Biochemist: The target is a DNA repair protein with this sequence: MMSQSLFQVTEIEITYRNPVRPKDRLNVSSPAEAYGILSFSWDYARIGLVEEFKILLMKGNSCIGVSGIASGGAALCPADPKIVFATALKANASSIILAHNHPSGNSRPSDADKAMTQKFFDAGKLLDIAVLDHIILATDNYFSFADEGLMPIGYQKLHPG

The starting minibinder is: MVREEVALIGVDKLEEVREYLERILSDLSPEEIREIVENAEFKEVDGFYYLGVMVENRLYIFRIKDEESFKALKEIFEELR

Folding the sequences together gives this model.
């Protein structure tokens, strides 16, 4: 009896399959291109009501997927770095772009947004999965950390070179 | 558990979109295809042309480079509705 409860293990399966031929993968070389994908991926009926956190999964300059990470009520749903980077590792991403929405309609980052960006950037450096940008969406506009020079030291825009 | 929820496809012209759609829709009834066509979304965002199609809980986003192909595809979808 006693031994049974000790062997119950949570199993986690992360599966990523890409039905897109390599030649047809989208290049994302600017914040505007990232925003285009994100604006289509976001539920605009809810963008003014609920904070959601998503990532773009990148391999080289190609966007290979979009993954929803967190969705919350009025408070920012905490984006767990462990889930973000597990998703990126499983997808074999070389880099990621962070994204979340501001229901208020003001896309400018808070101090909390800046702190979160730094935290994810530092974790990405440890894992060799670069965090290229953080896009904040509102109903009719967006803010790019990379465009505004707010990404942490050593970061270049999505289009280095 | 993370599953594929979005497929992102960069194409140049209408023929490439048709090739993908033929595969994606191949096992569906005409009624199911009609619903998918009715719910499809076309967007122009910052000079980029997008078609979004929801099939069986997966969102397919096509970025179509050729503007004339995008407009023609939009007209085709309108005629099928």
């Amino acid at each position: 009896m006693m031994s049974q409860s000790l062997f119950q293990v949570t199993e986690i399966e992360i599966t990523y399959r890409n039905p897109v031929r390599p030649k047809d993968r989208l290049n994302v070389s600017s914040p505007a291109e990232a925003y285009g994908i994100l604006s289509f991926s976001w539920d605009y009926a809810r963008i003014g009501l609920v904070e959601e956190f998503k990532i773009l999964l990148m391999k080289g300059n190609s966007c290979i997927g979009v993954s929803g990470i967190a969705s919350g009520g009025a408070a920012l749903c905490p984006a767990d770095p462990k889930i973000v980077f597990a998703t990126a590792l499983k997808a074999n991403a070389s880099s990621i772009i962070l994204a979340h929405n501001h229901p208020s309609g003001n896309s400018r980052p808070s101090d909390a947004d800046k702190a979160m960006t730094q935290k994810f950037f530092d974790a990405g450096k440890l894992l060799d999965i670069a965090v290229l940008d953080h896009i904040i969406l509102a109903t009719d506009n967006y803010f790019s950390f990379a465009d505004e020079g707010l990404m942490p030291i050593g970061y270049q825009k999505l289009h280095p070179g | 558990m993370v599953r594929e929820e979005v497929a992102l496809i960069g194409v140049d012209k209408l023929e490439e979109v048709r090739e993908y759609l033929e595969r994606i829709l191949s096992d569906l009834s005409p009624e199911e295809i009609r619903e998918i066509v009715e719910n499809a979304e076309f967007k122009e965002v910052d000079g980029f042309y997008y078609l979004g199609v929801m099939v069986e809980n997966r969102l397919y986003i096509f970025r179509i480079k050729d503007e004339e192909s995008f407009k023609a595809l939009k007209e085709i979808f309108e005629e099928l509705r």

Structural biologist: All the structures and binding effects we discuss are inferred by computation, not measured.

Biochemist: If the starting binder acquires Glu4Asn, Tyr20Ile and Gly52Tyr, which way does binding move?

Structural biologist: Downward, the prediction says, so the starting design remains the current lead. The binder's helical Tyr20 originally hydrogen-bonds to target Arg21 and Asp24, which an isoleucine side chain cannot do. Binder Gly52 grazes target Phe40, so tyrosine might crowd that spot, while binder Glu4 has no stable partner. The mutant cannot be placed reliably on the target, leaving these explanations tentative.

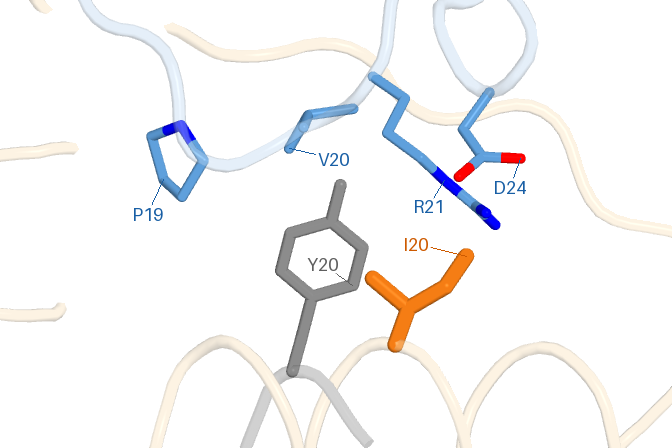
Tyr20Ile is shown near target Pro19, Val20, Arg21 and Asp24, with the old side chain gray, the new one orange and target residues blue. These views use one predicted model apiece and draw its polar contacts as dashes; the text goes by what most predictions agree on, which may be fewer bonds.

Biochemist: How would you tag the mutant with Phe48Tyr, Tyr50Phe and Ile61Val: better, worse or tie?

Structural biologist: Better, as modelled, and all three carry forward. On the binder's third strand, Tyr48 keeps its predecessor's contact with target Glu33 and adds Ala32. Binder Phe50 still lies against target Gly36 and Phe40 and now reaches Glu33, while Val61, on the next strand, stays against target Phe40. Binder Leu8 also gains a backbone hydrogen bond to target Leu26. The sheet may seat more snugly, though no single mutation can take the credit.

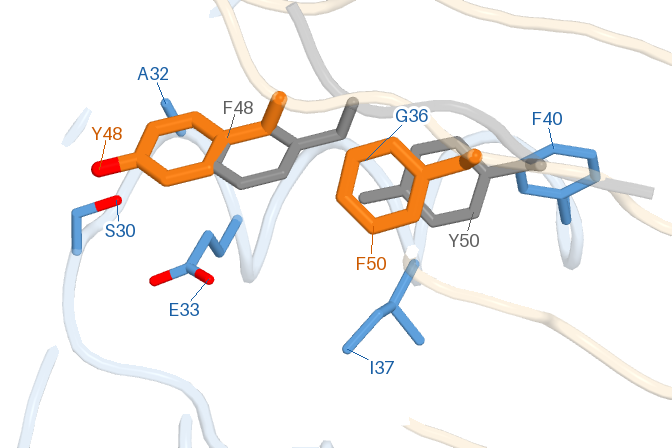
Tyr50Phe and Phe48Tyr are shown with target Ala32, Glu33, Gly36 and Phe40.

Biochemist: Where does Tyr20Glu with Arg63Asn belong: stronger binder, weaker binder or no change?

Structural biologist: Weaker binder, by prediction. Arg63, on the binder's fourth strand, rests on target Leu26 and forms a salt bridge with Glu33; asparagine offers only a hydrogen bond to that glutamate. Binder position 20 loses its light contact with target Val20 and Asp24. The pose shifts, and binder Gly10 loses its backbone hydrogen bond to target Asp24.

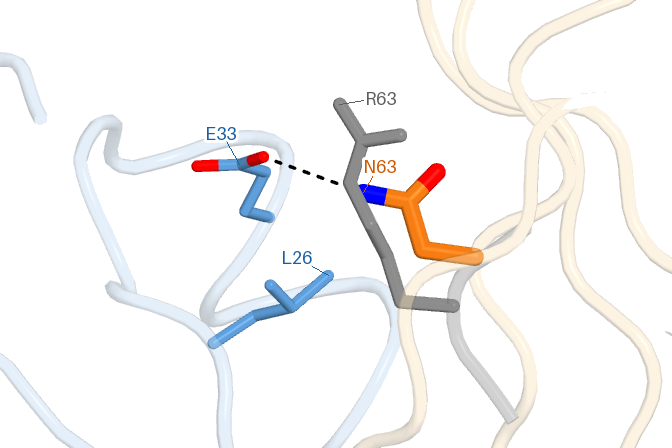
Arg63Asn is shown with target Leu26 and Glu33.

Biochemist: Suppose the current lead takes Tyr20Glu alone. Which direction then?

Structural biologist: Downward is the expectation. Replacing the lightly touching ring with glutamate puts a negative charge near target Asp24, and binder Gly10 again loses its backbone bond there. A new salt bridge from binder Arg23 to that aspartate apparently doesn't compensate. Charge repulsion is a plausible cause.

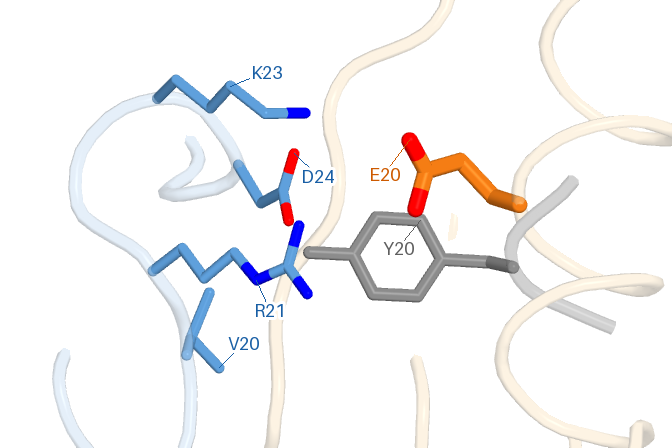
Tyr20Glu is shown with target Val20, Arg21, Lys23 and Asp24.

Biochemist: Better, worse or tie for Arg3Gly, Ala7Leu and Tyr20Phe?

Structural biologist: A predicted tie, so the current lead stays. Binder Leu7 and Phe20 turn glancing contacts into packing, both against target Val20 and the ring also against Asp24. Binder Gly3 brushes target Val66 and Ser67, where arginine had no lasting contact. The pose shifts too, and the added packing brings no clear computed benefit.

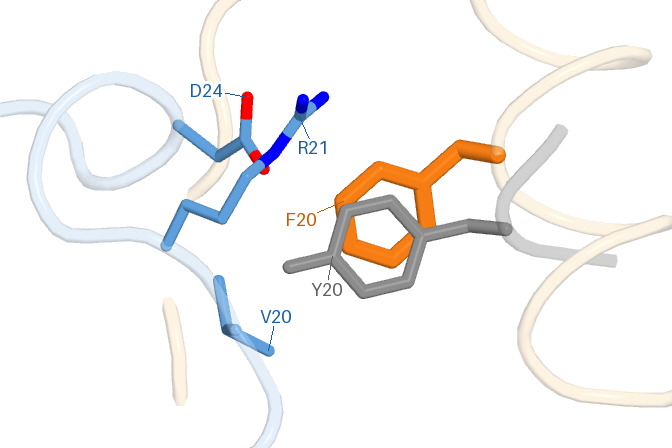
Tyr20Phe is shown with target Val20, Arg21 and Asp24.

Biochemist: Sort Glu4Asn, Gly10Asn and Arg23Trp for me: stronger, weaker or unchanged?

Structural biologist: Weaker, in the model. Binder Asn4 gains a backbone hydrogen bond to target Val66, and binder Asn10 keeps the backbone bond to target Asp24 while adding contact with Leu26. On the binder's helix, Trp23 rests on target Pro19, replacing a positive charge near target Arg21. All that sounds helpful. Binder Leu8 and Asp46 do lose their respective contacts with target Gly65 and Ala32, but the contacts don't clearly explain the result.

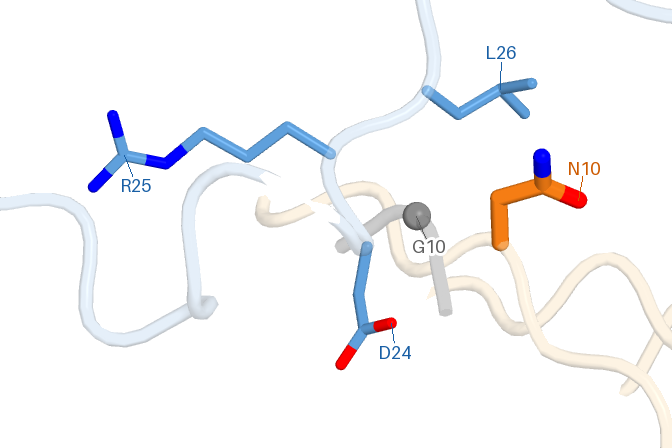
Gly10Asn is shown with target Asp24, Arg25 and Leu26.

Biochemist: If the current lead acquires Leu8Ala, where does binding go?

Structural biologist: Upward, according to the prediction, and Ala8 is kept. This residue on the binder's first strand faces target Leu26, Ile37 and Cys63. Alanine preserves those contacts and the backbone hydrogen bond to target Leu26, giving up only target Gly65. Since this mutation stands alone, it earns the credit. My inference is that a methyl group fits this hydrophobic patch more comfortably than leucine's bulk.

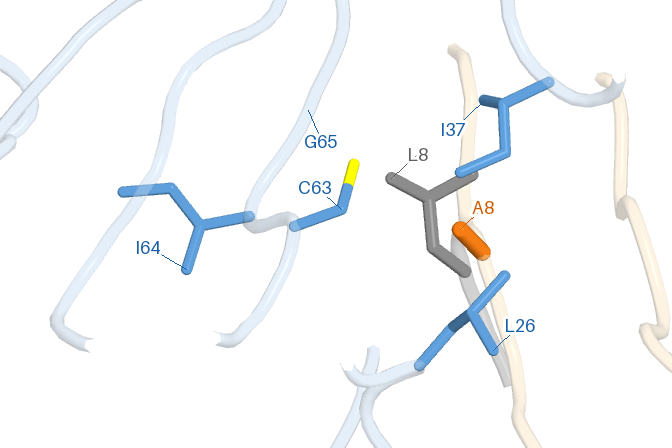
Leu8Ala is shown with target Leu26, Ile37, Cys63 and Gly65.

Biochemist: What tag goes on Val2Gly with Arg58Tyr?

Structural biologist: Tie, as computed, and the mutant is set aside. Tyrosine at binder position 58 lies against target Pro19 as arginine does, while Gly2 drops the faint contacts of the binder's loop valine. Elsewhere, binder Tyr60 gains packing on target Pro19 and Val20, but binder Tyr48 loses a hydrogen bond to target Ser30. Such gains and losses may cancel.

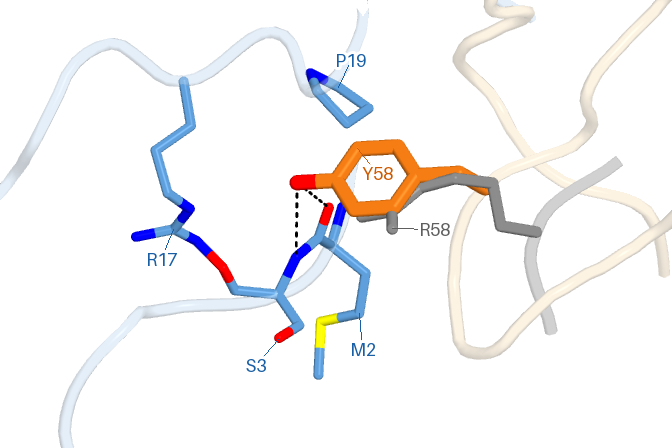
Arg58Tyr is shown with target Met2, Ser3, Arg17 and Pro19.

Biochemist: Which bin takes Ala8Leu, Leu51Lys and Arg63Trp?

Structural biologist: A far weaker binder is predicted, with no dependable bound arrangement. Position 8 regains the less favored leucine. Binder Leu51, which skims target Phe40, becomes charged, and a bulky tryptophan replaces the arginine paired with target Glu33. Any of these could contribute.

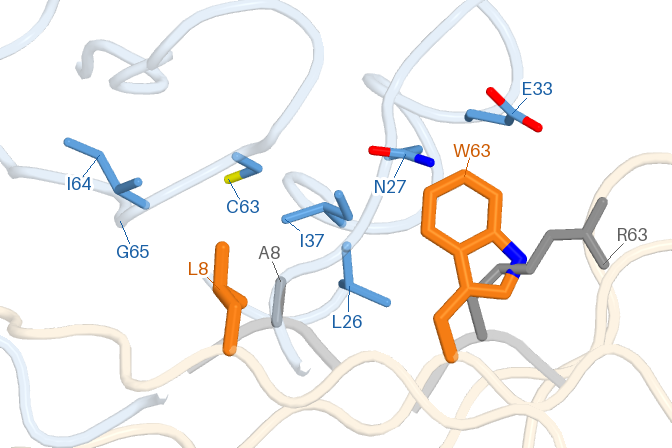
Ala8Leu and Arg63Trp are shown with target Leu26, Glu33, Ile37 and Cys63.

Biochemist: Which way would Ala7Leu, Phe50Ile and Leu51Phe move binding?

Structural biologist: Sharply downward in the prediction, again without a trustworthy pose. In the current lead, binder Phe50 spans target Glu33, Gly36 and Phe40. A flat ring suits the space over a helical glycine, and branched isoleucine may cover it poorly. But the larger binder residues at 7, beside target Pro19, and 51, near target Phe40, could also matter.

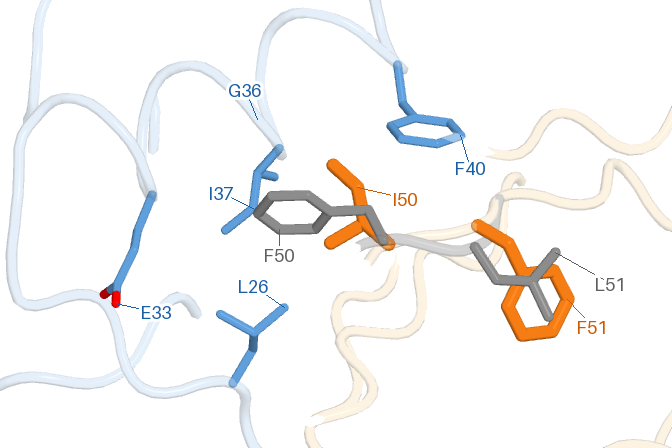
Phe50Ile and Leu51Phe are shown with target Glu33, Gly36, Ile37 and Phe40.

Biochemist: Is the mutant with Val2Gly, Arg3Lys and Glu4Asp better, worse or tied?

Structural biologist: Better, by computation, and it becomes the current lead. The binder's N-terminal loop previously only skims the target. Now the backbone of Lys3 hydrogen-bonds to target Ser41, binder Asp4 lightly meets target Val66, Ser67 and Gly68, and binder Gly2 has no persistent partner. Glycine's flexibility might help the loop settle, but the three effects aren't separated.

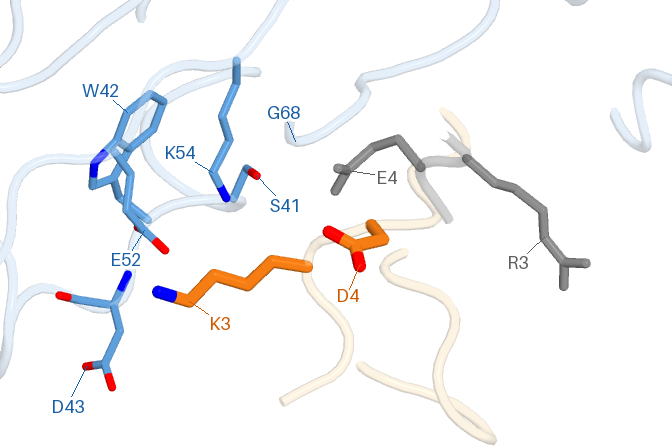
Arg3Lys and Glu4Asp are shown near target Ser41, Lys54 and Gly68, with the old binder laid onto the new pose.

Biochemist: Stronger, weaker or no change with Ala7Ser, Glu41Pro and Val61Ile?

Structural biologist: Weaker, as modelled. Binder Ser7 remains peripheral, Pro41 keeps contact with target Phe40, and binder Ile61 reaches target Ile37 as well as Phe40. However, binder Lys3 loses its bond to target Ser41. Proline lacks a backbone hydrogen-bond donor and may strain the binder's second strand, although the contacts don't establish that.

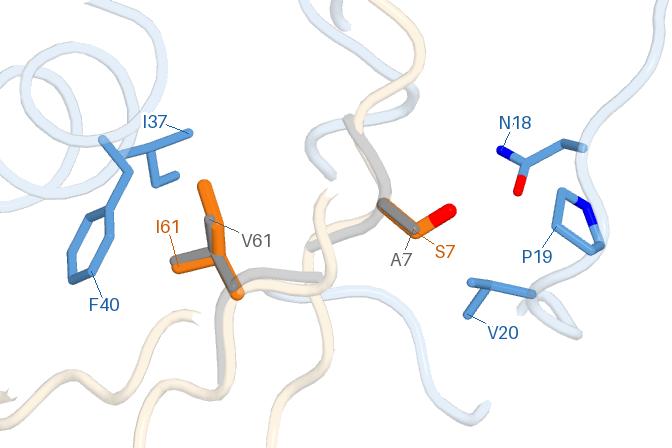
Val61Ile and Ala7Ser are shown with target Pro19, Val20, Ile37 and Phe40.

Biochemist: Imagine adding Ala8Val and Lys43Leu. Where does binding head?

Structural biologist: Steeply downward, the model suggests. Binder Val8 still meets target Leu26, Ile37 and Cys63, but the backbone bond to Leu26 disappears, perhaps because branching close to the backbone hinders the approach. On the binder's second strand, Leu43 retains packing against target Phe40 but loses lysine's hydrogen bonds to the side chain and backbone of target Ser39. Both sites keep their packing and lose polar anchors.

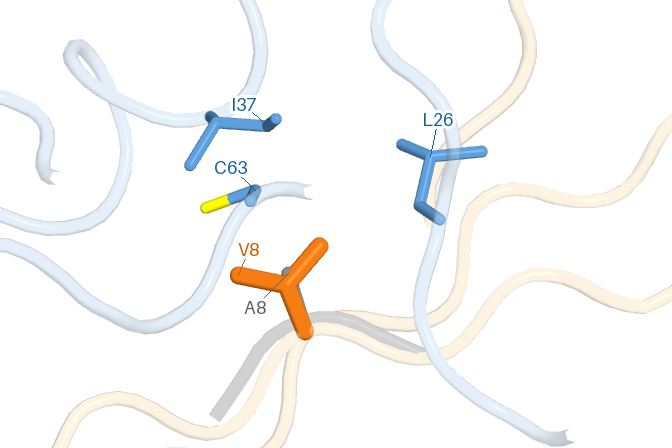
Ala8Val is shown with target Leu26, Ile37 and Cys63.

Biochemist: How do you label Lys43Met, Val45Leu and Arg63Ala?

Structural biologist: Much worse, by prediction. Binder Met43 lies against target Gly36 and Phe40, but the bonds to target Ser39 are again missing. Binder Leu45 meets target Ala32 and Tyr35 as valine does, yet its neighbor Asp46 loses contact with target Ala32 and a hydrogen bond to Tyr142. Binder Ala63 keeps target Leu26 without the salt bridge to Glu33. Lys43 looks important, though it isn't changed alone.

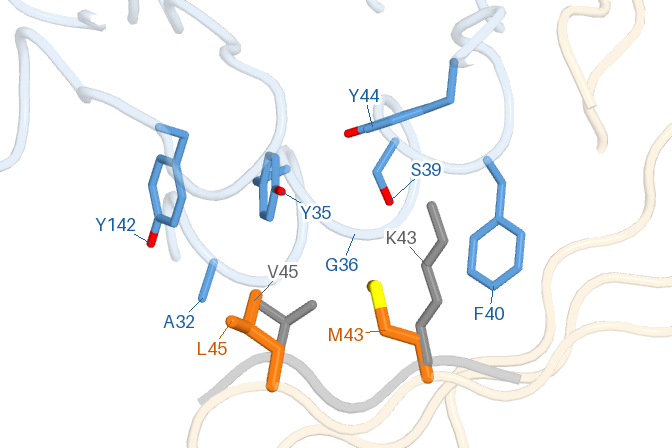
Lys43Met and Val45Leu are shown with target Ala32, Tyr35, Ser39, Phe40 and Tyr142.

Biochemist: Where would you sort Met1Ala, Ala7Glu and Tyr20Phe?

Structural biologist: Among the far weaker predicted binders. Binder Glu7 presses against target Val20, which alanine only grazes, and placing a charge on a hydrophobic surface may be costly. Binder Phe20 loses tyrosine's packing on target Asp24, and binder Ala1 loses a faint contact with target Asp43. Tyr20Phe also appears in an earlier tie, so I suspect the glutamate, without proof.

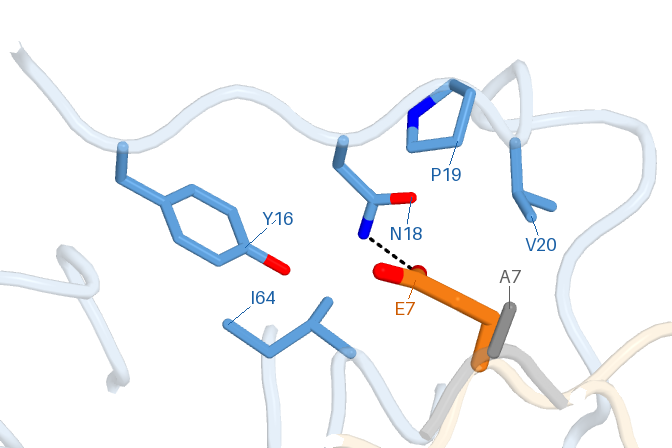
Ala7Glu is shown with target Tyr16, Pro19, Val20 and Ile64.

Biochemist: With just Tyr20His, which direction does binding take?

Structural biologist: Probably neither; the prediction stays about flat, and tyrosine remains. Histidine rests against target Asp24 as tyrosine does, suggesting that another polar ring can serve at this position on the binder's helix.

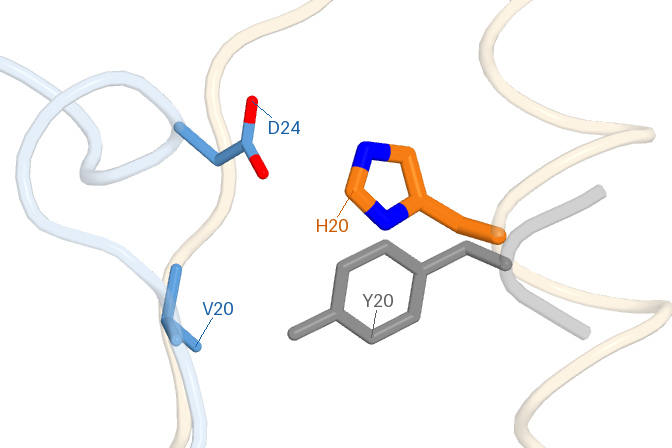
Tyr20His is shown with target Val20 and Asp24.

Biochemist: Better, worse or tie for Asn57Glu with Arg63Gly?

Structural biologist: Better, as computed, and both are kept. Binder loop position 57 has no stable target contact before or after. Binder Gly63 gives up the salt bridge to target Glu33 and only brushes Leu26, while binder Tyr48 loses its bond to target Ser30. The contacts don't explain the gain, but the salt bridge appears dispensable here.

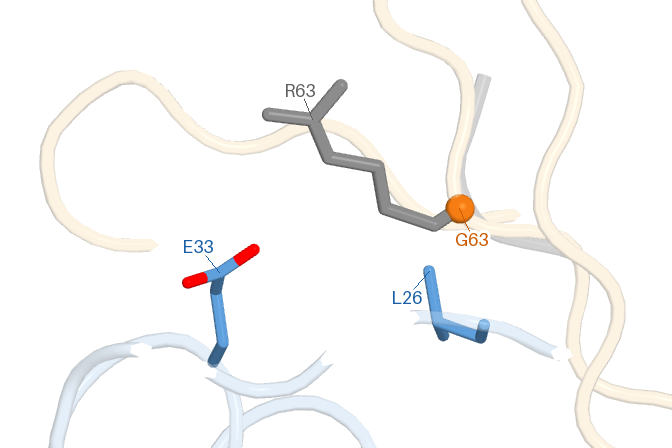
Arg63Gly is shown with target Leu26 and Glu33.

Biochemist: Which design comes out best overall?

Structural biologist: That one, with a confidently modelled interface and far better predicted binding than the start. It carries Val2Gly, Arg3Lys, Glu4Asp, Leu8Ala, Phe48Tyr, Tyr50Phe, Asn57Glu, Ile61Val and Arg63Gly.

Its sequence is: MGKDEVAAIGVDKLEEVREYLERILSDLSPEEIREIVENAEFKEVDGYYFLGVMVEERLYVFGIKDEESFKALKEIFEELR

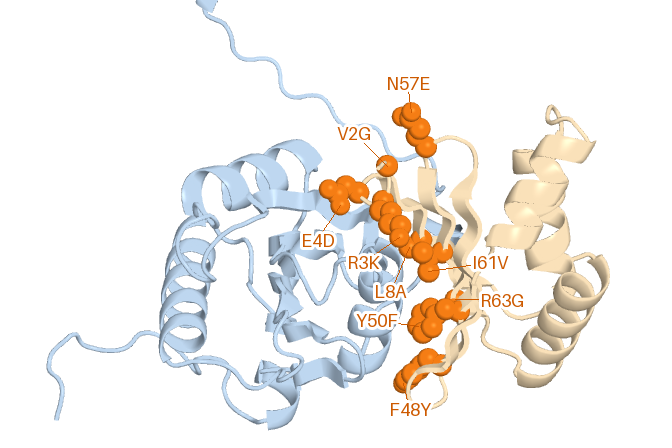
The final complex is shown with the target pale blue, the binder pale orange and side chains that differ from the start as orange spheres.

Biochemist: So what does this target want from a binder?

Structural biologist: The predictions favor a first strand that lies close, with backbone hydrogen bonds from binder Ala8 to target Leu26 and from binder Gly10 to target Asp24. A small side chain at position 8 is the clearest preference. Nearby, the binder's hydrophobic Val6 and Ile9 cover target Val66 and Val20, respectively.

They also favor an aromatic and aliphatic sheet face against the target helix: binder Tyr48 over target Ala32 and Glu33, binder Phe50 over target Gly36 and Phe40, and valines at binder positions 45 and 61. Polar anchors border it, with binder Lys43 bonding to target Ser39 and binder Asp46 to target Tyr142. In the final model, the binder's N-terminal loop adds the Lys3 backbone bond to target Ser41 and a salt bridge from binder Asp4 to target Lys54. Binder position 20 accepts tyrosine or histidine, and 63 needn't be charged.

The predictions argue directly against glutamate at binder position 20 and leucine at 8. Less certainly, because these come with other mutations, they discourage glutamate at 7, valine at 8, proline at 41, hydrophobic replacements for Lys43 and losing the ring at 50.